# A helical minibinder against a Filimonas receiver domain

The starting design was a 65-residue minibinder with two helices, modelled against a response regulator receiver domain-containing protein from Filimonas. The structures and binding effects described here are a prediction model's estimates, plausible perhaps, but never measured.

Target sequence: MLEKPYRLGIIDDDQVYQLILKKTFERTQPGKSVLQFFNGEEAIDFFKSCTIPVHELPDVLLVDINMPYMNGWQFLEALELLSFAHEYNPDIHIISSSPANEDIALAHQYRRVTSYIVKPITKDKLASIIAKA

Starting binder sequence: SVTYEMVQRMLREARDEYAETRRRLREAEAAGAPEEEQEALRRTLVQLHDFMGFTKNVLAEMAAQ

The predicted pose of the binder on its target:
């Protein structure tokens, strides 16, 4: 079996946060790359292109909610419509600046969402979600 | 592209939020606020401290390039 190159995928429009997350991940996961998208449409278009085989796609997705145009909720819905959706079962974690109970409850209505994380994610939490996948 | 100044700004914002959260915790402790409120503030401080550490590491790496 080939070693999986992408453990983590991040969909978030905050460029600075994306850089910090990438650097944190690379320090804890040597030899692995993070797959990064700065909006939901970019991520969906990339997945549809099949540039990366399904078995090499990330085991864990961090998905920001508040993105322009295609928000995190719309991204989650689009992910279910991929032709290979039945074969691709990542752990999906919502990340958001909002601690509101309504947003947390909404996240858990999406059956593929594993958890809701209020920004910023800690090193220990990031390591935990990577290890459990 | 992400610049050193952009990362510095994010660190500064996190430091400001940390200081504000610490003030809120001290006030909550002095007022005898419910323990779950105090614990939530302590968890936020842990989150911000951890994030500040990561951000400082990124800045150090950028400065070395």
């Amino acid at each position: 079996m080939l070693e999986k190159p992408y453990r983590l995928g991040i969909i978030d429009d905050d460029q600075v946060y994306q850089l910090i997350l990438k650097k944190t991940f690379e320090r804890t996961q040597p030899g692995k790359s993070v797959l990064q998208f700065f909006n939901g449409e970019e991520a969906i278009d990339f997945f549809k292109s099949c540039t990366i085989p399904v078995h090499e796609l990330p085991d864990v997705l961090l998905v920001d909610i508040n993105m322009p145009y295609m928000n995190g909720w719309q991204f989650l819905e689009a992910l279910e419509l991929l032709s290979f959706a039945h074969e691709y079962n990542p752990d999906i974690h919502i990340i958001s600046s909002s601690p509101a109970n309504e947003d947390i409850a909404l996240a858990h209505q999406y059956r593929r969402v594993t958890s809701y994380i209020v920004k910023p994610i800690t090193k220990d939490k990031l390591a935990s979600i990577i290890a459990k996948a | 592209s992400v610049t050193y100044e952009m990362v510095q700004r994010m660190l500064r914002e996190a430091r400001d939020e940390y200081a504000e959260t610490r003030r809120r915790l001290r006030e909550a402790e002095a007022a005898g606020a419910p323990e779950e409120e105090q614990e939530a503030l302590r968890r936020t401080l842990v989150q911000l401290h951890d994030f500040m550490g990561f951000t400082k590491n990124v800045l150090a790496e950028m400065a070395a390039q």

The binder lay along the target helix that runs through Q15 to R27 and reached across to the neighboring stretch from V118 to K123. Binder V2, in the N-terminal loop, and M6 and M10, in helix 1, gathered around target V16. Helix 2 supplied the rest. Its Q47 and D50 made hydrogen bonds to the target backbone, at V118 and P120 and at K123 respectively. F51, F54, T55 and V58 covered a largely nonpolar patch around target I20, while N57 rested against target R27 and E61 formed a salt bridge with target K23.

## The N-terminal loop and the face of helix 2

The first variant, V2A, was a predicted loss against the starting design. Binder V2 had nestled against target Q15, V16 and L19, and with alanine there the complex could not be placed reliably. Valine's two extra methyl groups may help seat this end of the binder.

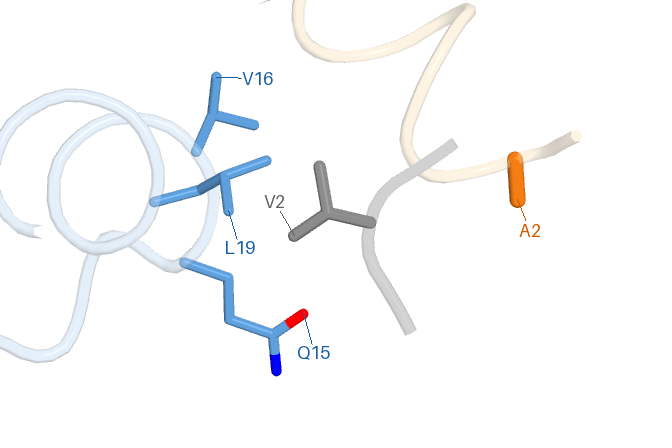
V2A overlaid on the earlier design's pose beside target Q15, V16 and L19, with the old side chain gray, the new one orange and target residues blue. Dashes in these pictures mark polar contacts in a single prediction; the text follows the consensus of the predictions, so the two can differ.

V2S and F54I together were expected to reduce affinity. Again no dependable binding geometry emerged. Serine offered little nonpolar surface in place of V2, and isoleucine replaced the helix 2 ring that had met target T24 and K123. Neither mutation could be blamed separately, and the starting design remained the running best.

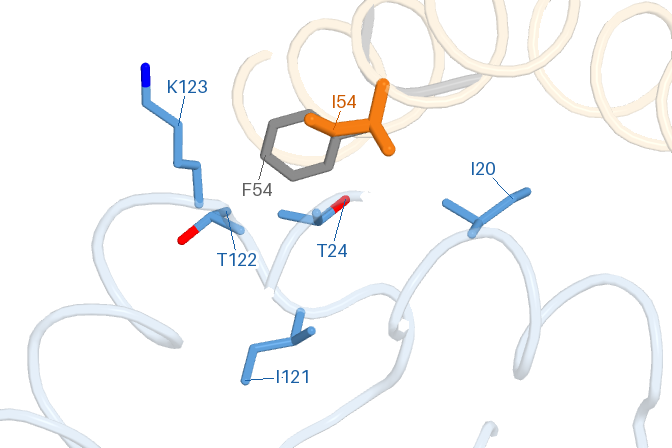
F54I overlaid on the earlier design's pose, with target I20, T24, I121, T122 and K123.

With N57D, predicted affinity rose sharply. The asparagine in helix 2 had simply leaned on target R27, whereas aspartate kept that contact and added a salt bridge. The two side chains are nearly the same shape, so pairing a negative charge with the arginine was the likely source of the gain. This variant became the running best.

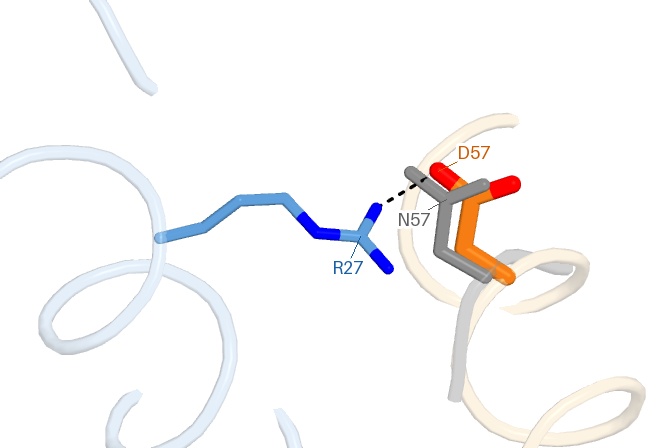
N57D beside target R27.

F51M was computed to be favorable and was carried forward. Methionine touched target Y17, I20 and P120, just as phenylalanine had, while binder L48 lost a contact with P120. A flexible chain may have settled more easily into this nonpolar site, but the contacts themselves did not explain the improvement.

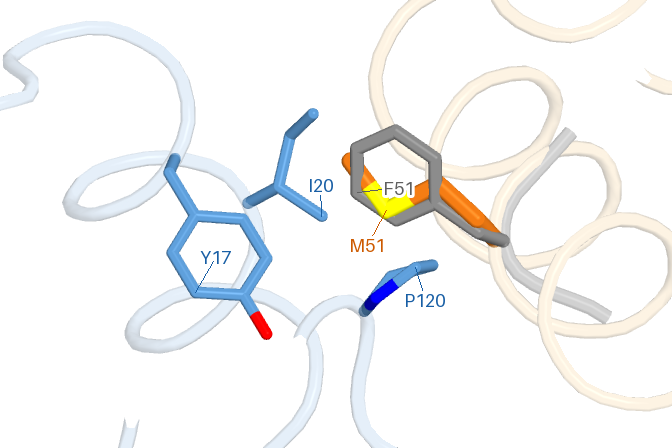
F51M among target Y17, I20 and P120.

Computed binding went up with F54M, which joined the running best. One helical turn along from position 51, the methionine retained the ring's contacts with target T24 and K123, and binder V58 picked up a contact with target L19. A slimmer, unbranched side chain plausibly let helix 2 lie more comfortably against the target.

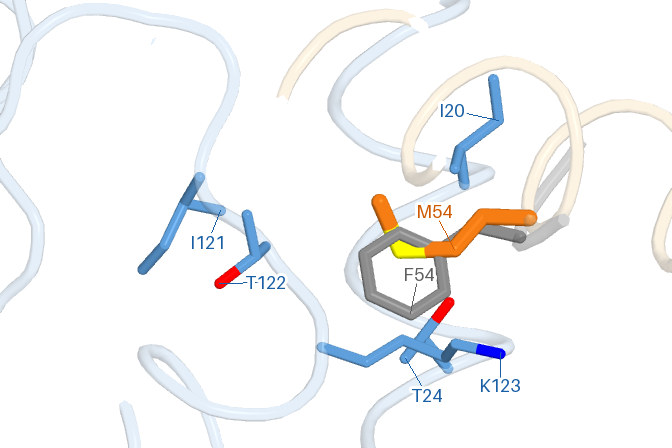
F54M with target I20, T24, I121, T122 and K123.

D50N brought a large predicted loss and was not kept. Asparagine preserved the hydrogen bond to the backbone of target K123 and the contact with T122, but no longer nestled against K123. Elsewhere, binder Q47 lost touch with T122 and M54 reached I20. Since the hydrogen bond survived, the missing charge was a reasonable suspect: a carboxylate accepts hydrogen bonds more strongly than an amide and suits the neighborhood of a lysine.

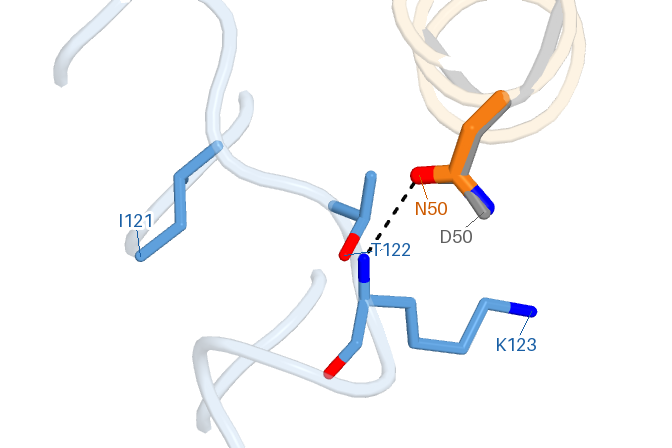
D50N beside target I121, T122 and K123.

## Helix 1 and the C-terminal half of helix 2

D16R left predicted affinity about where it was. Neither aspartate nor arginine at this helix 1 position made a lasting contact with the target, which probably explains why even a charge reversal mattered so little. The running best kept D16.

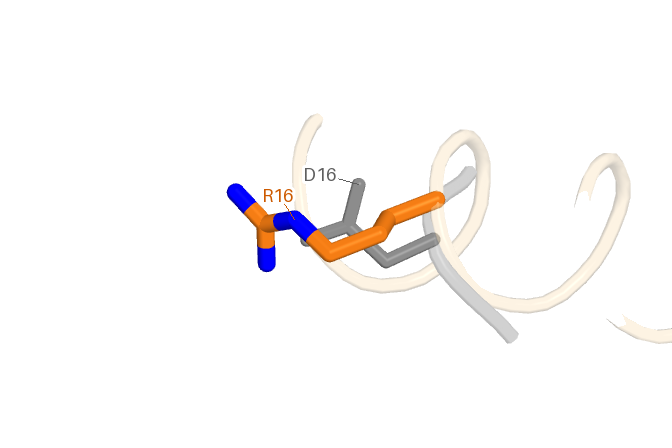
D16R, with no target residue near enough to be drawn.

E61K was computed to be strongly unfavorable and was set aside. In the running best, E61 near the end of helix 2 formed salt bridges with both target K23 and R27. With lysine, the model found no trustworthy arrangement of the complex. Trading those attractions for a positive charge near basic residues may have been more than this particular design could absorb.

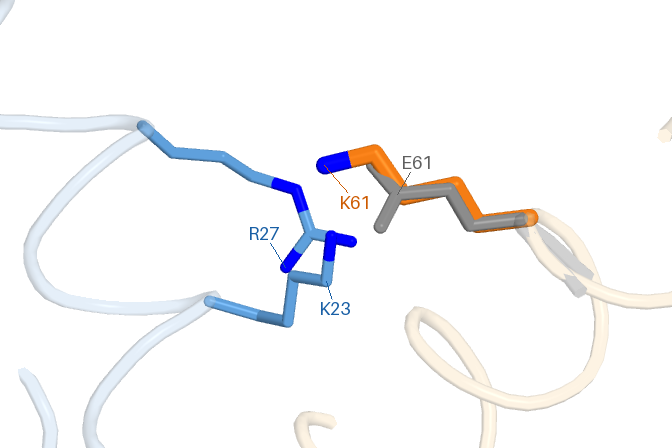
E61K overlaid on the earlier design's pose, with target K23 and R27.

Predicted affinity fell steeply with M54Y. Tyrosine kept the contacts with target T24 and K123, reached I20 and even made a hydrogen bond to the K123 backbone. Binder M51, however, came away from target Y17 and I20. The bulky ring seemed to gain its contacts at a neighbor's expense, consistent with methionine also having outperformed phenylalanine here. M54 stayed.

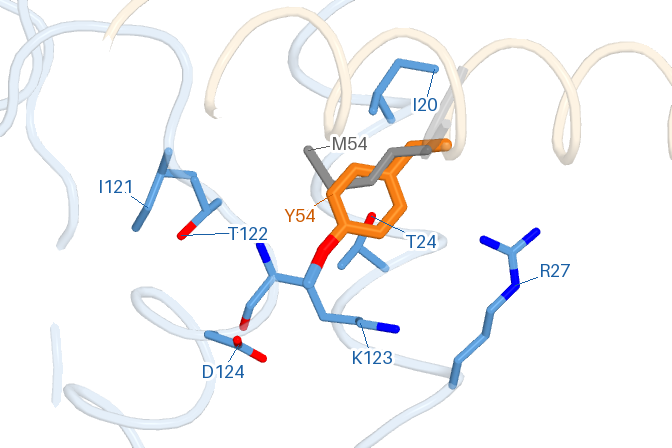
M54Y with target I20, T24, R27 and I121 through D124.

## Around target V16, Y17 and I20

M10V made no appreciable difference to computed binding and was not adopted. The methionine in helix 1 had stretched to target V16, Y17 and I20, while the shorter valine reached only V16. Binder M51 also lost its contact with I20. Evidently the long nonpolar reach from position 10 contributed little in this design.

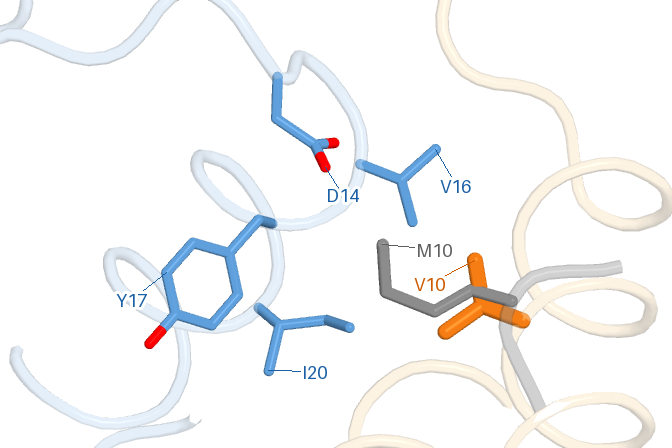
M10V with target D14, V16, Y17 and I20.

The pair M10R and M51F gave a predicted gain and became the running best. Arginine gave up Y17 and I20, stayed against V16 and formed a new salt bridge with target D14. The restored phenylalanine at position 51 touched Y17, I20 and P120, as methionine had, and binder M54 gained a contact with I20.

Arginine's chemistry suited the spot, with a hydrocarbon stem for the valine and a charged tip for the aspartate. Still, neither mutation was tried alone on this background, so the credit belonged to the pair.

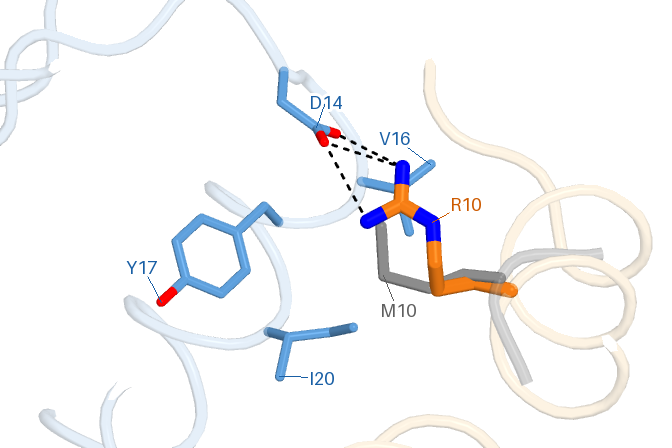
M10R with target D14, V16, Y17 and I20.

F51K was expected to reduce affinity, and the running best retained its phenylalanine. Lysine held on to target P120 but lost Y17 and I20. Binder Q47 also parted from T122, and M54 from I20. A site that had accommodated both phenylalanine and methionine appeared to need a nonpolar occupant, probably because a charged amine is costly to bury there.

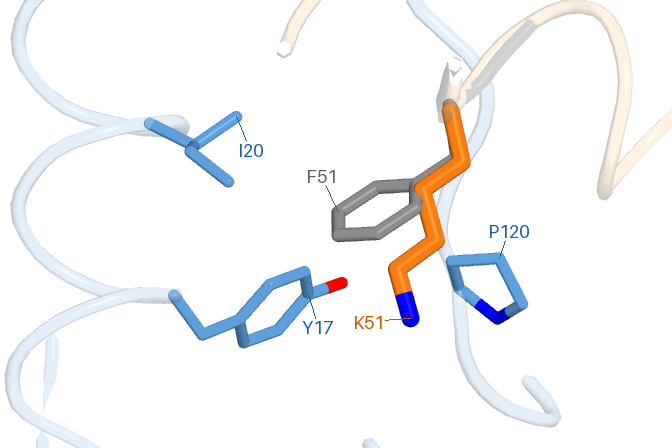
F51K among target Y17, I20 and P120.

## Along helix 2 and across to position 6

E61K was tried again, now alongside R10 and F51, and predicted affinity was essentially unchanged. In this running best, E61 bridged only to target K23, and the lysine made no persistent target contact. The glutamate may have had less to lose without its bridge to R27, or the rest of the interface may have held better. Either way, the cost of this mutation depended on the surrounding design. E61 was retained.

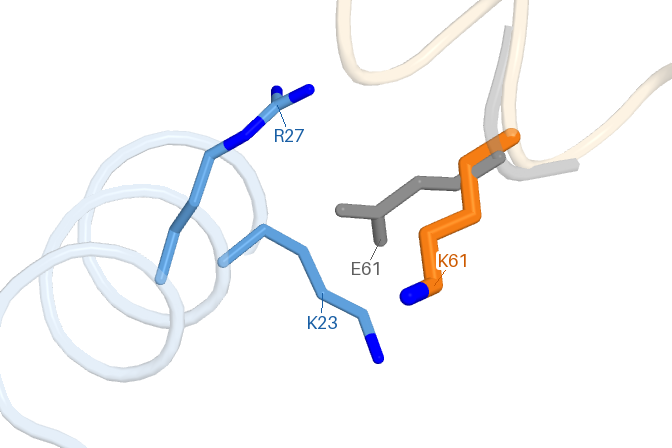
E61K with target K23 and R27.

Combining D50G with T55F produced a large predicted loss, and neither was kept. Glycine gave up the contact with target T122 and the hydrogen bond to the K123 backbone, while phenylalanine at 55 touched I20 as threonine had. Binder M54 reached T122, but Q47 lost its backbone hydrogen bonds to V118 and P120 and its contact with the proline.

The polar attachment to this target loop had thus come undone. That fitted the D50N result, although glycine's poor helix propensity or the added bulk at position 55 could also have contributed.

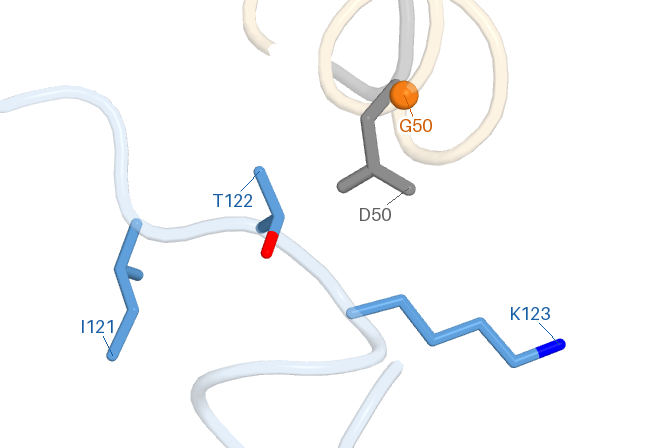
D50G beside target I121, T122 and K123.

M6L was computed to be roughly neutral. Methionine in helix 1 had rested on target V16, which leucine only grazed. Close contact at this position seemed to matter little, and the running best kept M6.

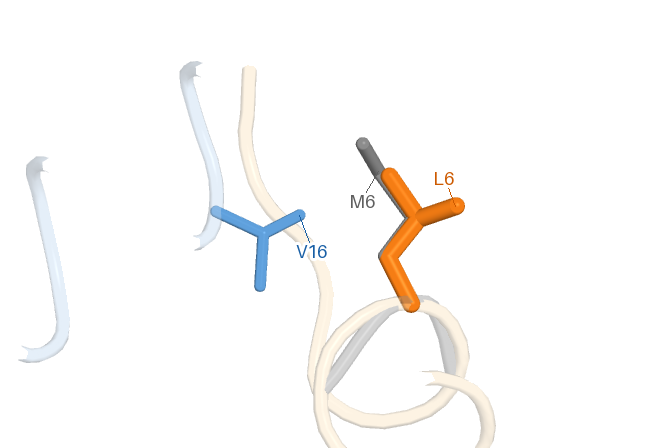
M6L beside target V16.

Computed binding went down markedly with Q47Y and V58L together, so both were dropped. Tyrosine touched target T122 but lost P120 and the backbone hydrogen bonds that glutamine had made to V118 and P120. Leucine met L19, I20 and K23, as valine had, yet neighboring binder D57 lost both its contact and its salt bridge with R27. Polar links at both ends of the helix 2 interface were gone, which probably accounted for the loss, though the two mutations' shares could not be separated.

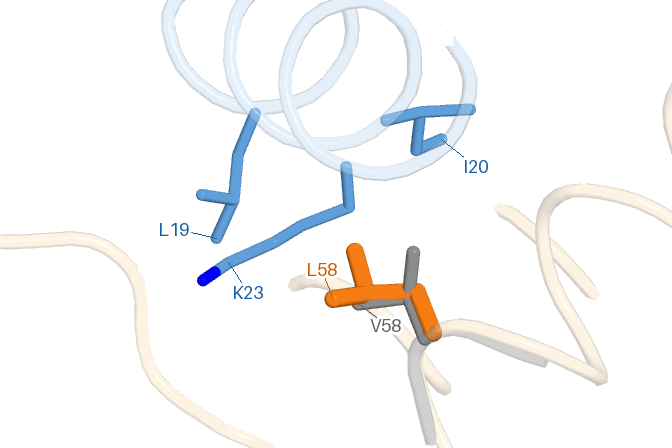
V58L with target L19, I20 and K23.

For T55I, the prediction showed neither a gain nor a loss. Isoleucine sat against target I20 just as threonine had. Both are branched at the beta carbon, and exchanging the hydroxyl for more hydrocarbon brought no new partner within reach. T55 stayed in the running best.

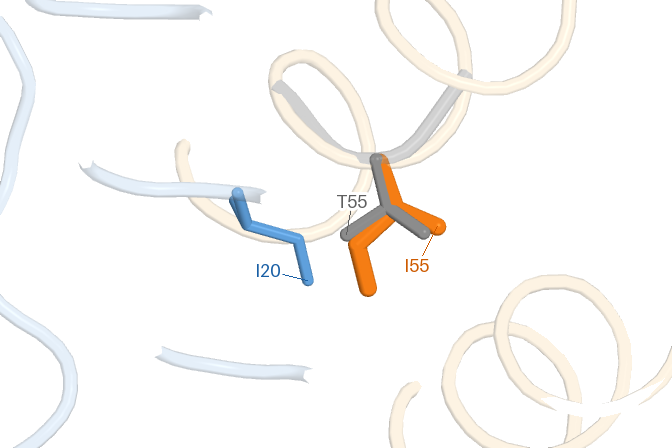
T55I beside target I20.

## What this target wants from a binder

The best design overall was the one reached with M10R and M51F. It differed from the start by M10R, F54M and N57D, since position 51 had returned to phenylalanine. Its interface was modelled with confidence, and its predicted binding was far better than that of the starting design.

Final binder sequence: SVTYEMVQRRLREARDEYAETRRRLREAEAAGAPEEEQEALRRTLVQLHDFMGMTKDVLAEMAAQ

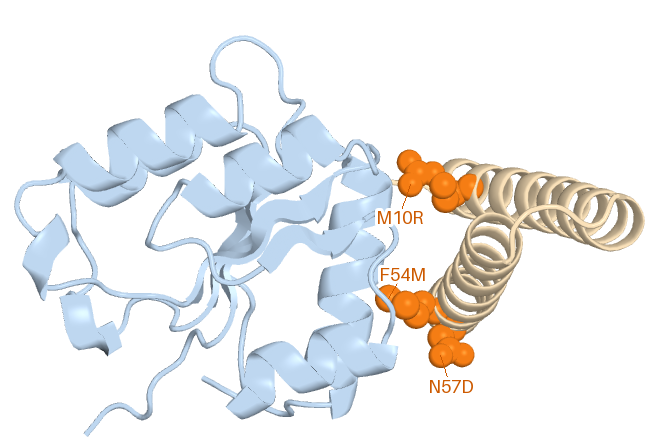
The whole final complex, with the target pale blue, the binder pale orange and the side chains that differ from the start as orange spheres.

The predictions favor a nonpolar center on helix 2, laid over target Y17, I20 and P120. Binder position 51 needs a sizeable hydrophobic residue, phenylalanine or methionine, and lysine is best avoided. Position 54 does better with flexible methionine than with an aromatic ring. At the edge, valine at position 2 is preferred to smaller residues against target Q15, V16 and L19.

Around that center, the predictions favor well-matched polar groups. Aspartate at 57, facing target R27, gave the clearest single gain. Aspartate at 50 belongs at the K123 backbone, where even asparagine was a poor substitute. Glutamine at 47, bonded to the V118 and P120 backbone, and valine at 58 are worth preserving, though they were only changed together. Arginine at 10 complements target D14, with support that comes from its pairing with F51. Glutamate is the safer choice at 61, near target K23, because lysine was tolerated in one design and very costly in another.

Positions 6, 16 and 55 accepted the single substitutions tried with little change in predicted affinity. The main things to avoid are removing the negative charge at 50 or 57, placing a charge at 51, and adding bulk that wins local contacts while displacing its neighbors.